# Side-chain recognition between a minibinder and glutaredoxin arsenate reductase

The starting design is a helical minibinder of 86 residues that sits against a surface made mostly of loops on glutaredoxin arsenate reductase from Bacillota. All structures and binding effects described here are computed predictions, not laboratory measurements.

Target sequence: MNKPKVAFICVHNSCRSQMAEALAKKFASDVFESYSAGTETKPQINQDAVRLIKAHYGIDMEATQHSKLLTDLPPIEIVIKMGCNVVCPYLPSRYTEDWGLDDPSGKSDAEFLAIIAQIEEKVKNLADRISNKALSI

Starting design: SLRARRFAELTERFAREHSEEDFNEAWNILRDSDDISERDFRRFMEVTYDVMKEHAGRDPWLFFLKQMPELYKPLAREAAAELESR

Modelled complex:
Amino acid sequence: MNKPKVAFICVHNSCRSQMAEALAKKFASDVFESYSAGTETKPQINQDAVRLIKAHYGIDMEATQHSKLLTDLPPIEIVIKMGCNVVCPYLPSRYTEDWGLDDPSGKSDAEFLAIIAQIEEKVKNLADRISNKALSI
Amino acid sequence: SLRARRFAELTERFAREHSEEDFNEAWNILRDSDDISERDFRRFMEVTYDVMKEHAGRDPWLFFLKQMPELYKPLAREAAAELESR
């Protein structure tokens, strides 16, 4: 059985999309394969994201993940935009959804953790929808 | 077929309106169809190239080519080479 491939997309692939990939690997790896990418890259993942994801979920994103471009992705069935706008148009996939998340970069830990909690909820909801065959894919 | 006709119609509306929704629907038809004519496919490639060149950039264009269904990859390579040489 082939699990669908899900790509989480933001501009730099350094914060929201990296956290989404990490949380999806933790909570949904039995349902879908997780990837992330951006239209630009950064030399390292957002360091507040690295710290908070490690502290609260035990995941070391720097060990297994890095910022990458769209062309670094395998063929993708599901595209999830973190909160992209005009800079992320026309991404071919079987299904596309925009999570409309605020950018937590430079914000307090409380604001950052609120975004992480939203990502966890949306990852689990996406996994449920894929498991229940509720998506047209 | 009806889906092939729909694909051609969506391609022309996408050319005029640049709608992400129309692109996505056309893409889904292309992915699921084996009867899109070479003419309609080349037109879709041309429109997509022009729209992405103006509104998206080279990285999304290369991703689009990479996502191409196996059935259409040879024709896509030919069409892309011609478009990129302009």

Binder residues F14, E20, F23, V51 and M52 surround target Y90, while binder F23, W27, F63, F64 and Q67 gather around target P92. The binder's fourth helix also runs along the target from L69 to I76, forming hydrogen bonds through its own D59, K66 and Q67. Each variant carries substitutions in the binder and is compared with the baseline, the best design so far.

## 1. F14->V/W27->E/F63->V

For the binder in complex with the target, F14->V/W27->E/F63->V is predicted to reduce affinity sharply. The original rings cover target Y90, P92 and a hydrophobic patch of L70, L73, I76 and L91. Shrinking two and giving the third position a charge probably strips away that cover, although the variant has no reliable pose to confirm it.

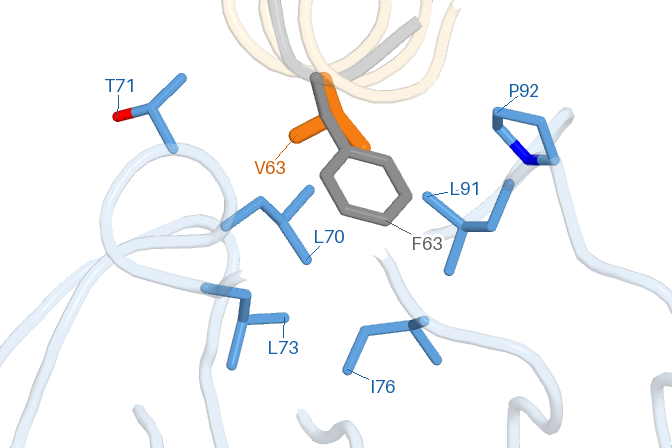
F63->V, laid onto the baseline pose near target L70, I76, L91 and P92, with the old side chain gray, the new one orange and target residues blue. Only one of the repeated predictions is pictured each time, with dashes for its possible hydrogen bonds; the description keeps to bonds found in a majority of the models.

## 2. E20->I/R31->W/Q67->M

Once E20->I/R31->W/Q67->M is made, the modelled interaction is severely undermined. In the baseline, binder E20 forms a salt bridge with target K81, while binder R31 and Q67 hydrogen-bond to the target's backbone. Hydrophobic replacements seem ill suited to these roles, but their placement is too uncertain to interpret.

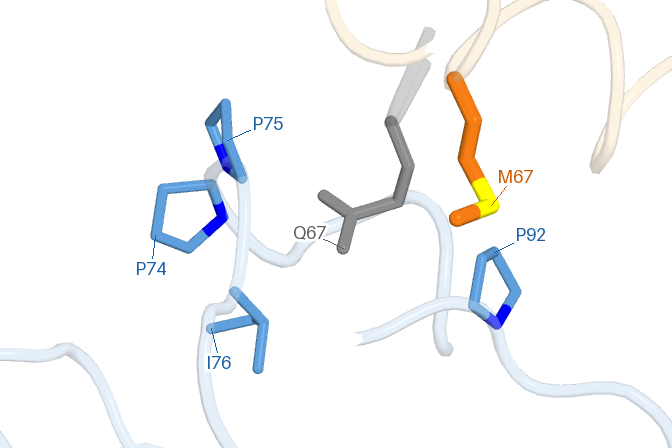
Q67->M, laid onto the baseline pose beside target P74, P75, I76 and P92.

## 3. F14->I/H18->Y/Q67->R

If F14->I/H18->Y/Q67->R is introduced, the predicted result is a large impairment of binding. Binder F14 and H18 originally meet target Y90, and binder Q67 bonds to the backbone of target I76 and P92. Arginine cannot accept hydrogen bonds as glutamine does, which may matter, though no dependable pose emerges.

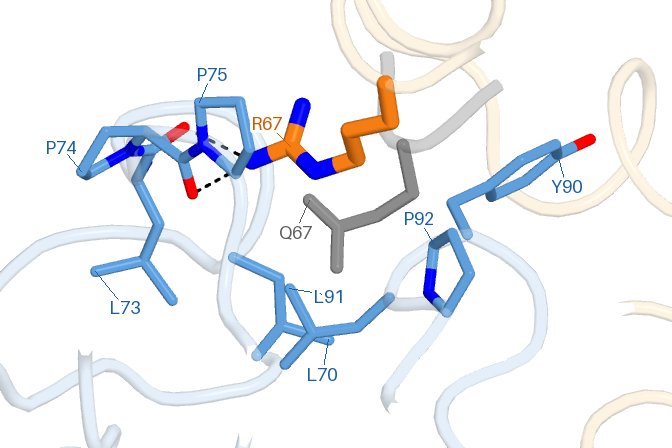
Q67->R near target L73, P74, P75 and P92.

## 4. D59->Q

Swapped into the baseline, D59->Q greatly boosts predicted binding. On the binder's fourth helix, aspartate already hydrogen-bonds to target T71 and the backbone of L70. Glutamine keeps these bonds, adds one to the backbone of target T71, and packs against target T39 and T71. The extra methylene probably lets a polar group reach further into this site. The variant becomes the baseline.

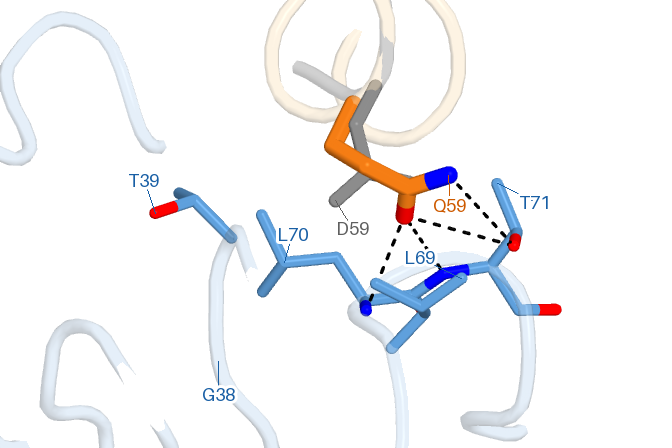
D59->Q beside target T39, L69, L70 and T71.

## 5. H55->F

For binding to the target, H55->F is computed to be roughly neutral. The histidine, on the binder's third helix, makes no lasting contact, and phenylalanine only grazes target P89 and Y90. The position seems too peripheral to bury a ring, and H55 stays.

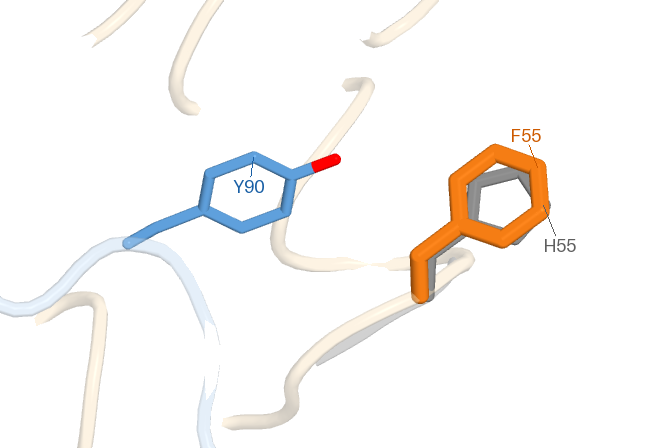
H55->F near target Y90.

## 6. F23->H/Q59->M

It seems that F23->H/Q59->M is strongly unfavorable to predicted binding. Binder F23 lies against target Y90 and P92, whereas the more polar histidine only brushes Y90. Methionine gives up the glutamine's hydrogen bonds and finds no steady contact of its own. Two parts of the interface loosen together, so neither substitution takes the blame alone.

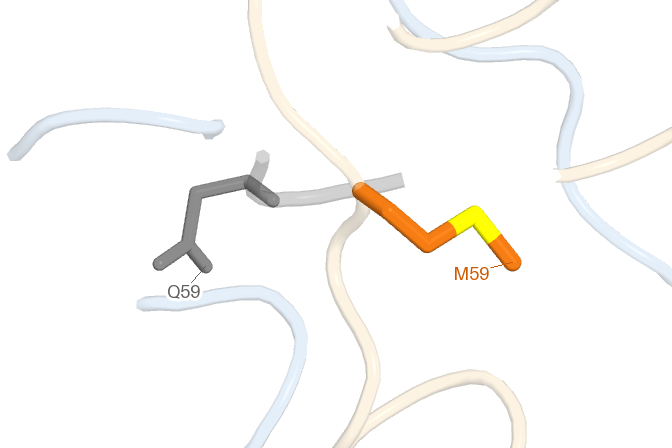
Q59->M, with the old binder laid onto the new pose and no target residue close enough to draw.

## 7. F63->I/F64->W

In the modelled complex, F63->I/F64->W is an essentially affinity-neutral change. Isoleucine keeps contact with target L70, L91 and P92, trading I76 and V79 for T71, and tryptophan still rests on target P92. These fourth-helix positions appear to tolerate some hydrophobic reshaping. The baseline keeps both phenylalanines.

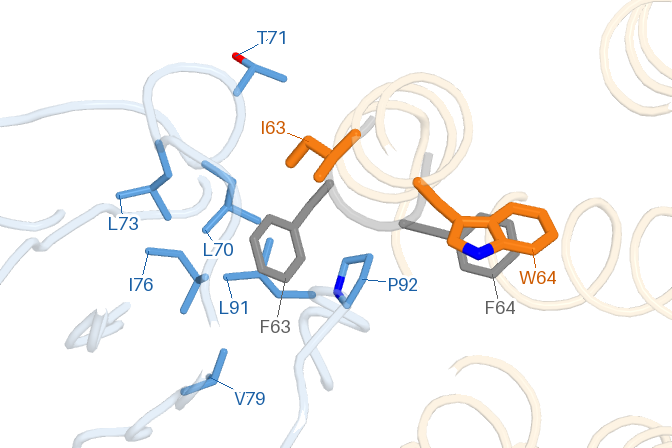
F63->I/F64->W around target L70, I76, V79, L91 and P92.

## 8. F23->M/K66->E/Q67->V

Once F23->M/K66->E/Q67->V is made, the predicted interaction is weakened. Methionine preserves the packing against target Y90 and P92. Glutamate, however, loses the lysine's bond to the backbone of target L73, and valine loses the glutamine's bonds to target I76 and P92. Neither side chain can donate to a backbone carbonyl, a plausible source of the decline.

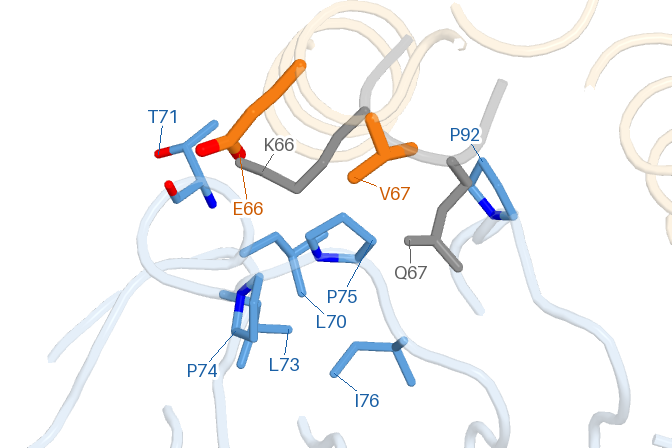
K66->E/Q67->V alongside target T71, L73, P75, I76 and P92.

## 9. R31->L/Q59->E/P60->H

If R31->L/Q59->E/P60->H is introduced, binding is expected to improve. Leucine lies against target R94 as arginine does, but without a competing positive charge. Glutamate retains hydrogen bonds to target T71. Histidine keeps the proline's contacts with target T39 and L91, reaches C88 and bonds to the backbone of P89. Charge relief and the added contacts may both help, and all three substitutions are carried forward.

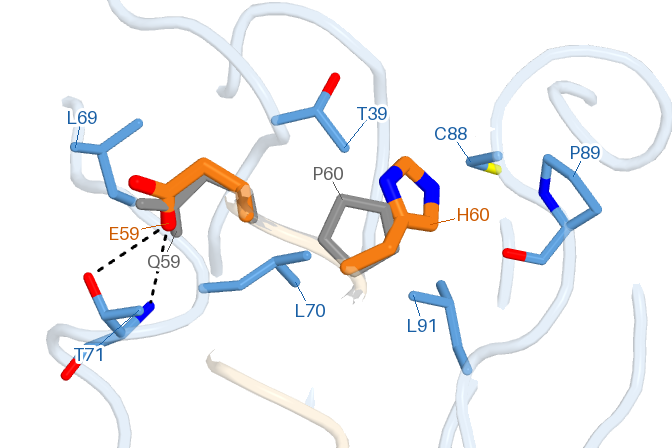
Q59->E/P60->H among target T39, T71, C88, P89 and L91.

## 10. F23->H/L31->R/E59->L

Swapped into the baseline, F23->H/L31->R/E59->L impairs modelled binding. Histidine again fails to replace the phenylalanine on target Y90 and P92, and arginine returns a like charge beside target R94. Leucine packs against target T39 and L69 through T71 but forms no hydrogen bonds. The repeated loss of contact casts suspicion on F23->H without isolating it.

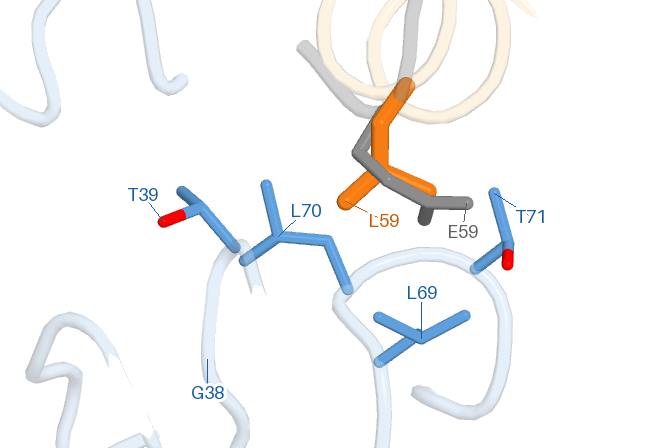
E59->L beside target T39, L69, L70 and T71.

## 11. L31->R/H60->Y/Q67->S

For binding to the target, L31->R/H60->Y/Q67->S is predicted to be highly detrimental. Tyrosine packs broadly, moving the histidine's backbone bond from target P89 to V87. Serine, apparently too short, loses the glutamine's bonds to target I76 and P92, and arginine again approaches target R94. These costs may outweigh anything the larger ring offers.

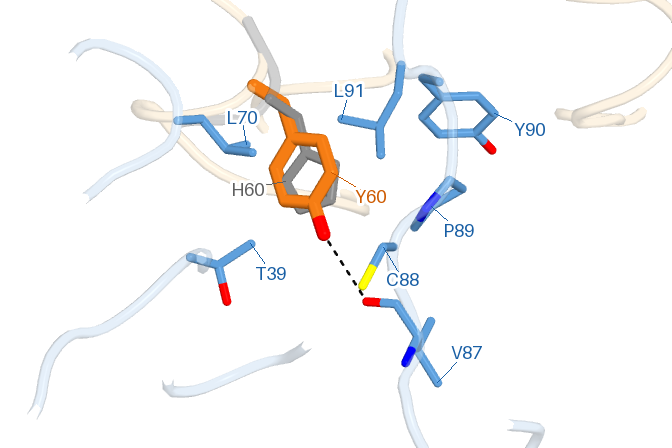
H60->Y among target T39, L70, V87, C88 and P89.

## 12. A56->L/E59->A/F64->M

It seems that A56->L/E59->A/F64->M, placed in the baseline, is unfavorable to computed binding. Leucine makes fuller contact with target P89 and Y90, and methionine stays on target P92. Alanine loses the bonds to target T71 and scarcely reaches the surface. That vacancy may explain the result, along with binder M52 leaving target Y90.

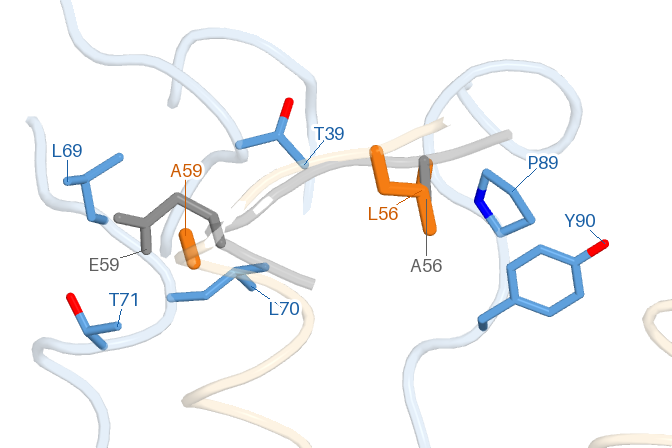
A56->L/E59->A near target L70, T71, P89 and Y90.

## 13. F14->W/D32->S

For the binder in complex with the target, F14->W/D32->S is predicted to reduce affinity. Tryptophan on the first helix meets target Y90, as phenylalanine does. Serine on the second removes the aspartate's salt bridge with target R94. The lost charge pairing is the visible cost, though the bulkier ring could also contribute.

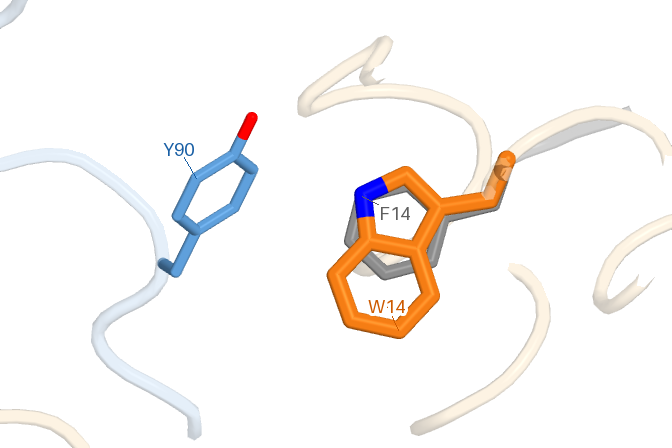
F14->W against target Y90.

## 14. W27->L/F63->Y

Once W27->L/F63->Y is made, the modelled interaction is greatly undermined. Leucine keeps contact with target P92 but not S93. Tyrosine bonds to the backbone of target P92, while binder Q67 loses its own bond there. The hydroxyl may compete with the glutamine, and the smaller leucine probably covers less of the loop.

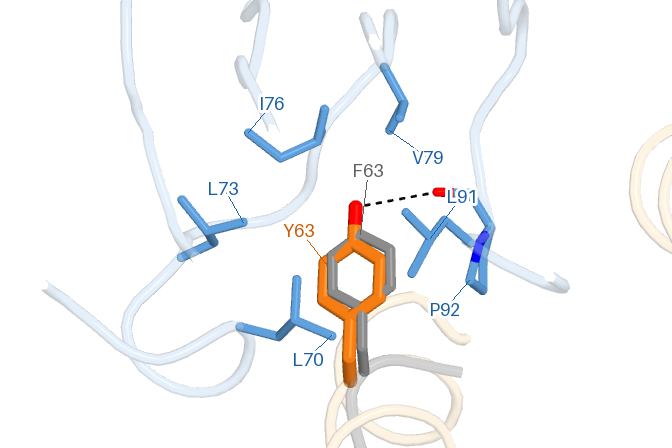
F63->Y among target L70, L73, I76, L91 and P92.

## 15. E59->Q

If E59->Q is introduced, little change in binding is expected. Both side chains hydrogen-bond to target T71 and its backbone; glutamine adds a bond to target L70 but leaves T39. At this side-chain length, charge appears to matter little, and the baseline retains glutamate.

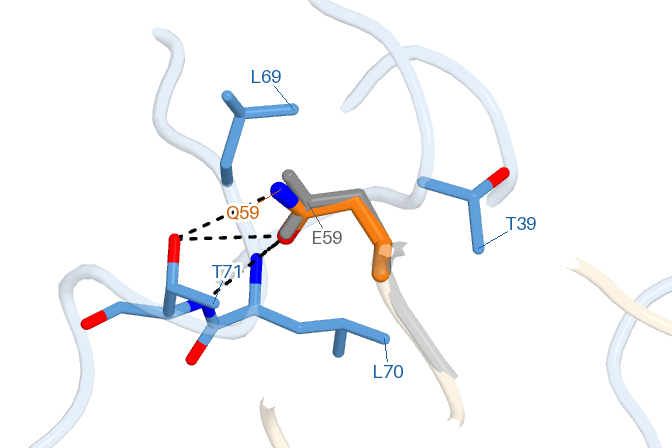
E59->Q beside target T39, L69, L70 and T71.

## 16. N24->L/E59->V

Swapped into the baseline, N24->L/E59->V boosts predicted binding. On the second helix, leucine lightly touches target L91, P92, S93 and T96, where asparagine has no steady partner. Valine gives up the bonds to target T71 and packs against T39, L69 and L70, while binder N28 gains a bond to the backbone of target S93. Nonpolar contact may compensate for the lost bonds, but the two contributions cannot be separated. Both substitutions enter the baseline.

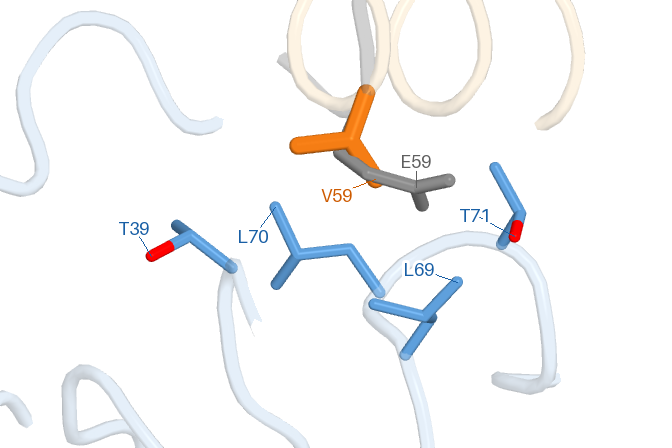
E59->V beside target T39, L69, L70 and T71.

## 17. N28->H/M52->V/V59->N

For binding to the target, N28->H/M52->V/V59->N is computed to be detrimental. Histidine keeps the bond to target S93, and the new valine still meets target Y90. Asparagine touches only target L69, losing T39 and L70. Like the original aspartate, it may be too short to bond well and too polar to pack well.

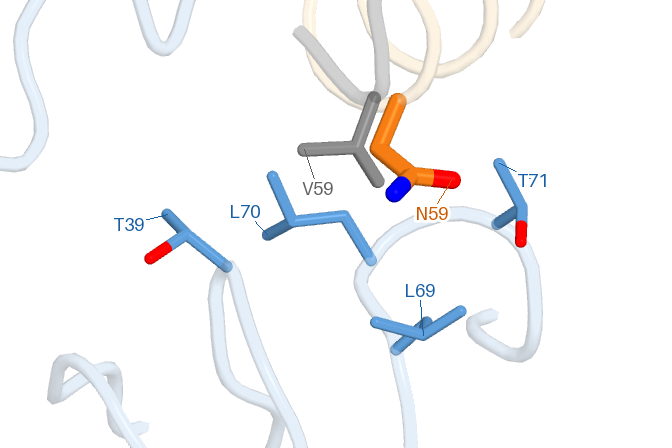
V59->N beside target T39, L69, L70 and T71.

## 18. A56->K/F63->E

It seems that A56->K/F63->E is very unfavorable to modelled binding. Lysine loses even the alanine's faint contact with target P89 and Y90. Glutamate retains target L70 but abandons L73, L91 and P92. Placing a carboxylate against this hydrophobic patch is probably costly, because it must shed water without gaining a charged partner.

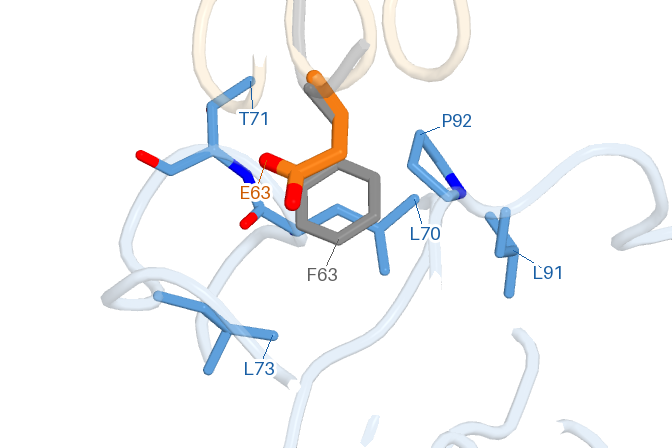
F63->E facing target L70, L73, L91 and P92.

## The best design and what the target favors

The best design is variant 16, which differs from the start by N24->L/R31->L/D59->V/P60->H. It is predicted to bind far better, with a confidently modelled interface.

Final design: SLRARRFAELTERFAREHSEEDFLEAWNILLDSDDISERDFRRFMEVTYDVMKEHAGRVHWLFFLKQMPELYKPLAREAAAELESR

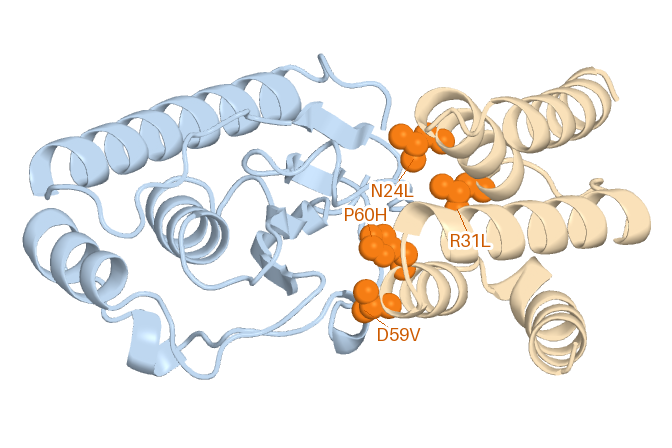
The whole final complex, with the target pale blue, the binder pale orange and side chains that differ from the start as orange spheres.

The predictions favor hydrophobic cover for target Y90 and P92, supplied by binder F14, F23, W27, V51, M52, F63 and F64, with F63->I/F64->W tolerated as a pair. Around this core, they favor hydrogen bonds to the target's backbone from binder N28, K66 and Q67, and acids at binder positions 20 and 32 opposite target K81 and R94.

Binder position 59 gives the clearest isolated effect: glutamine far surpasses aspartate, and glutamate does about as well as glutamine. Valine also serves when accompanied by leucine at 24. Likewise, leucine at binder position 31 and histidine at 60 are supported only in combination.

Although the evidence comes mostly from combined substitutions, the predictions argue against charge or a hydroxyl at binder position 63, histidine at 23, arginine at 31, short polar residues or alanine at 59, and giving up the glutamine at 67.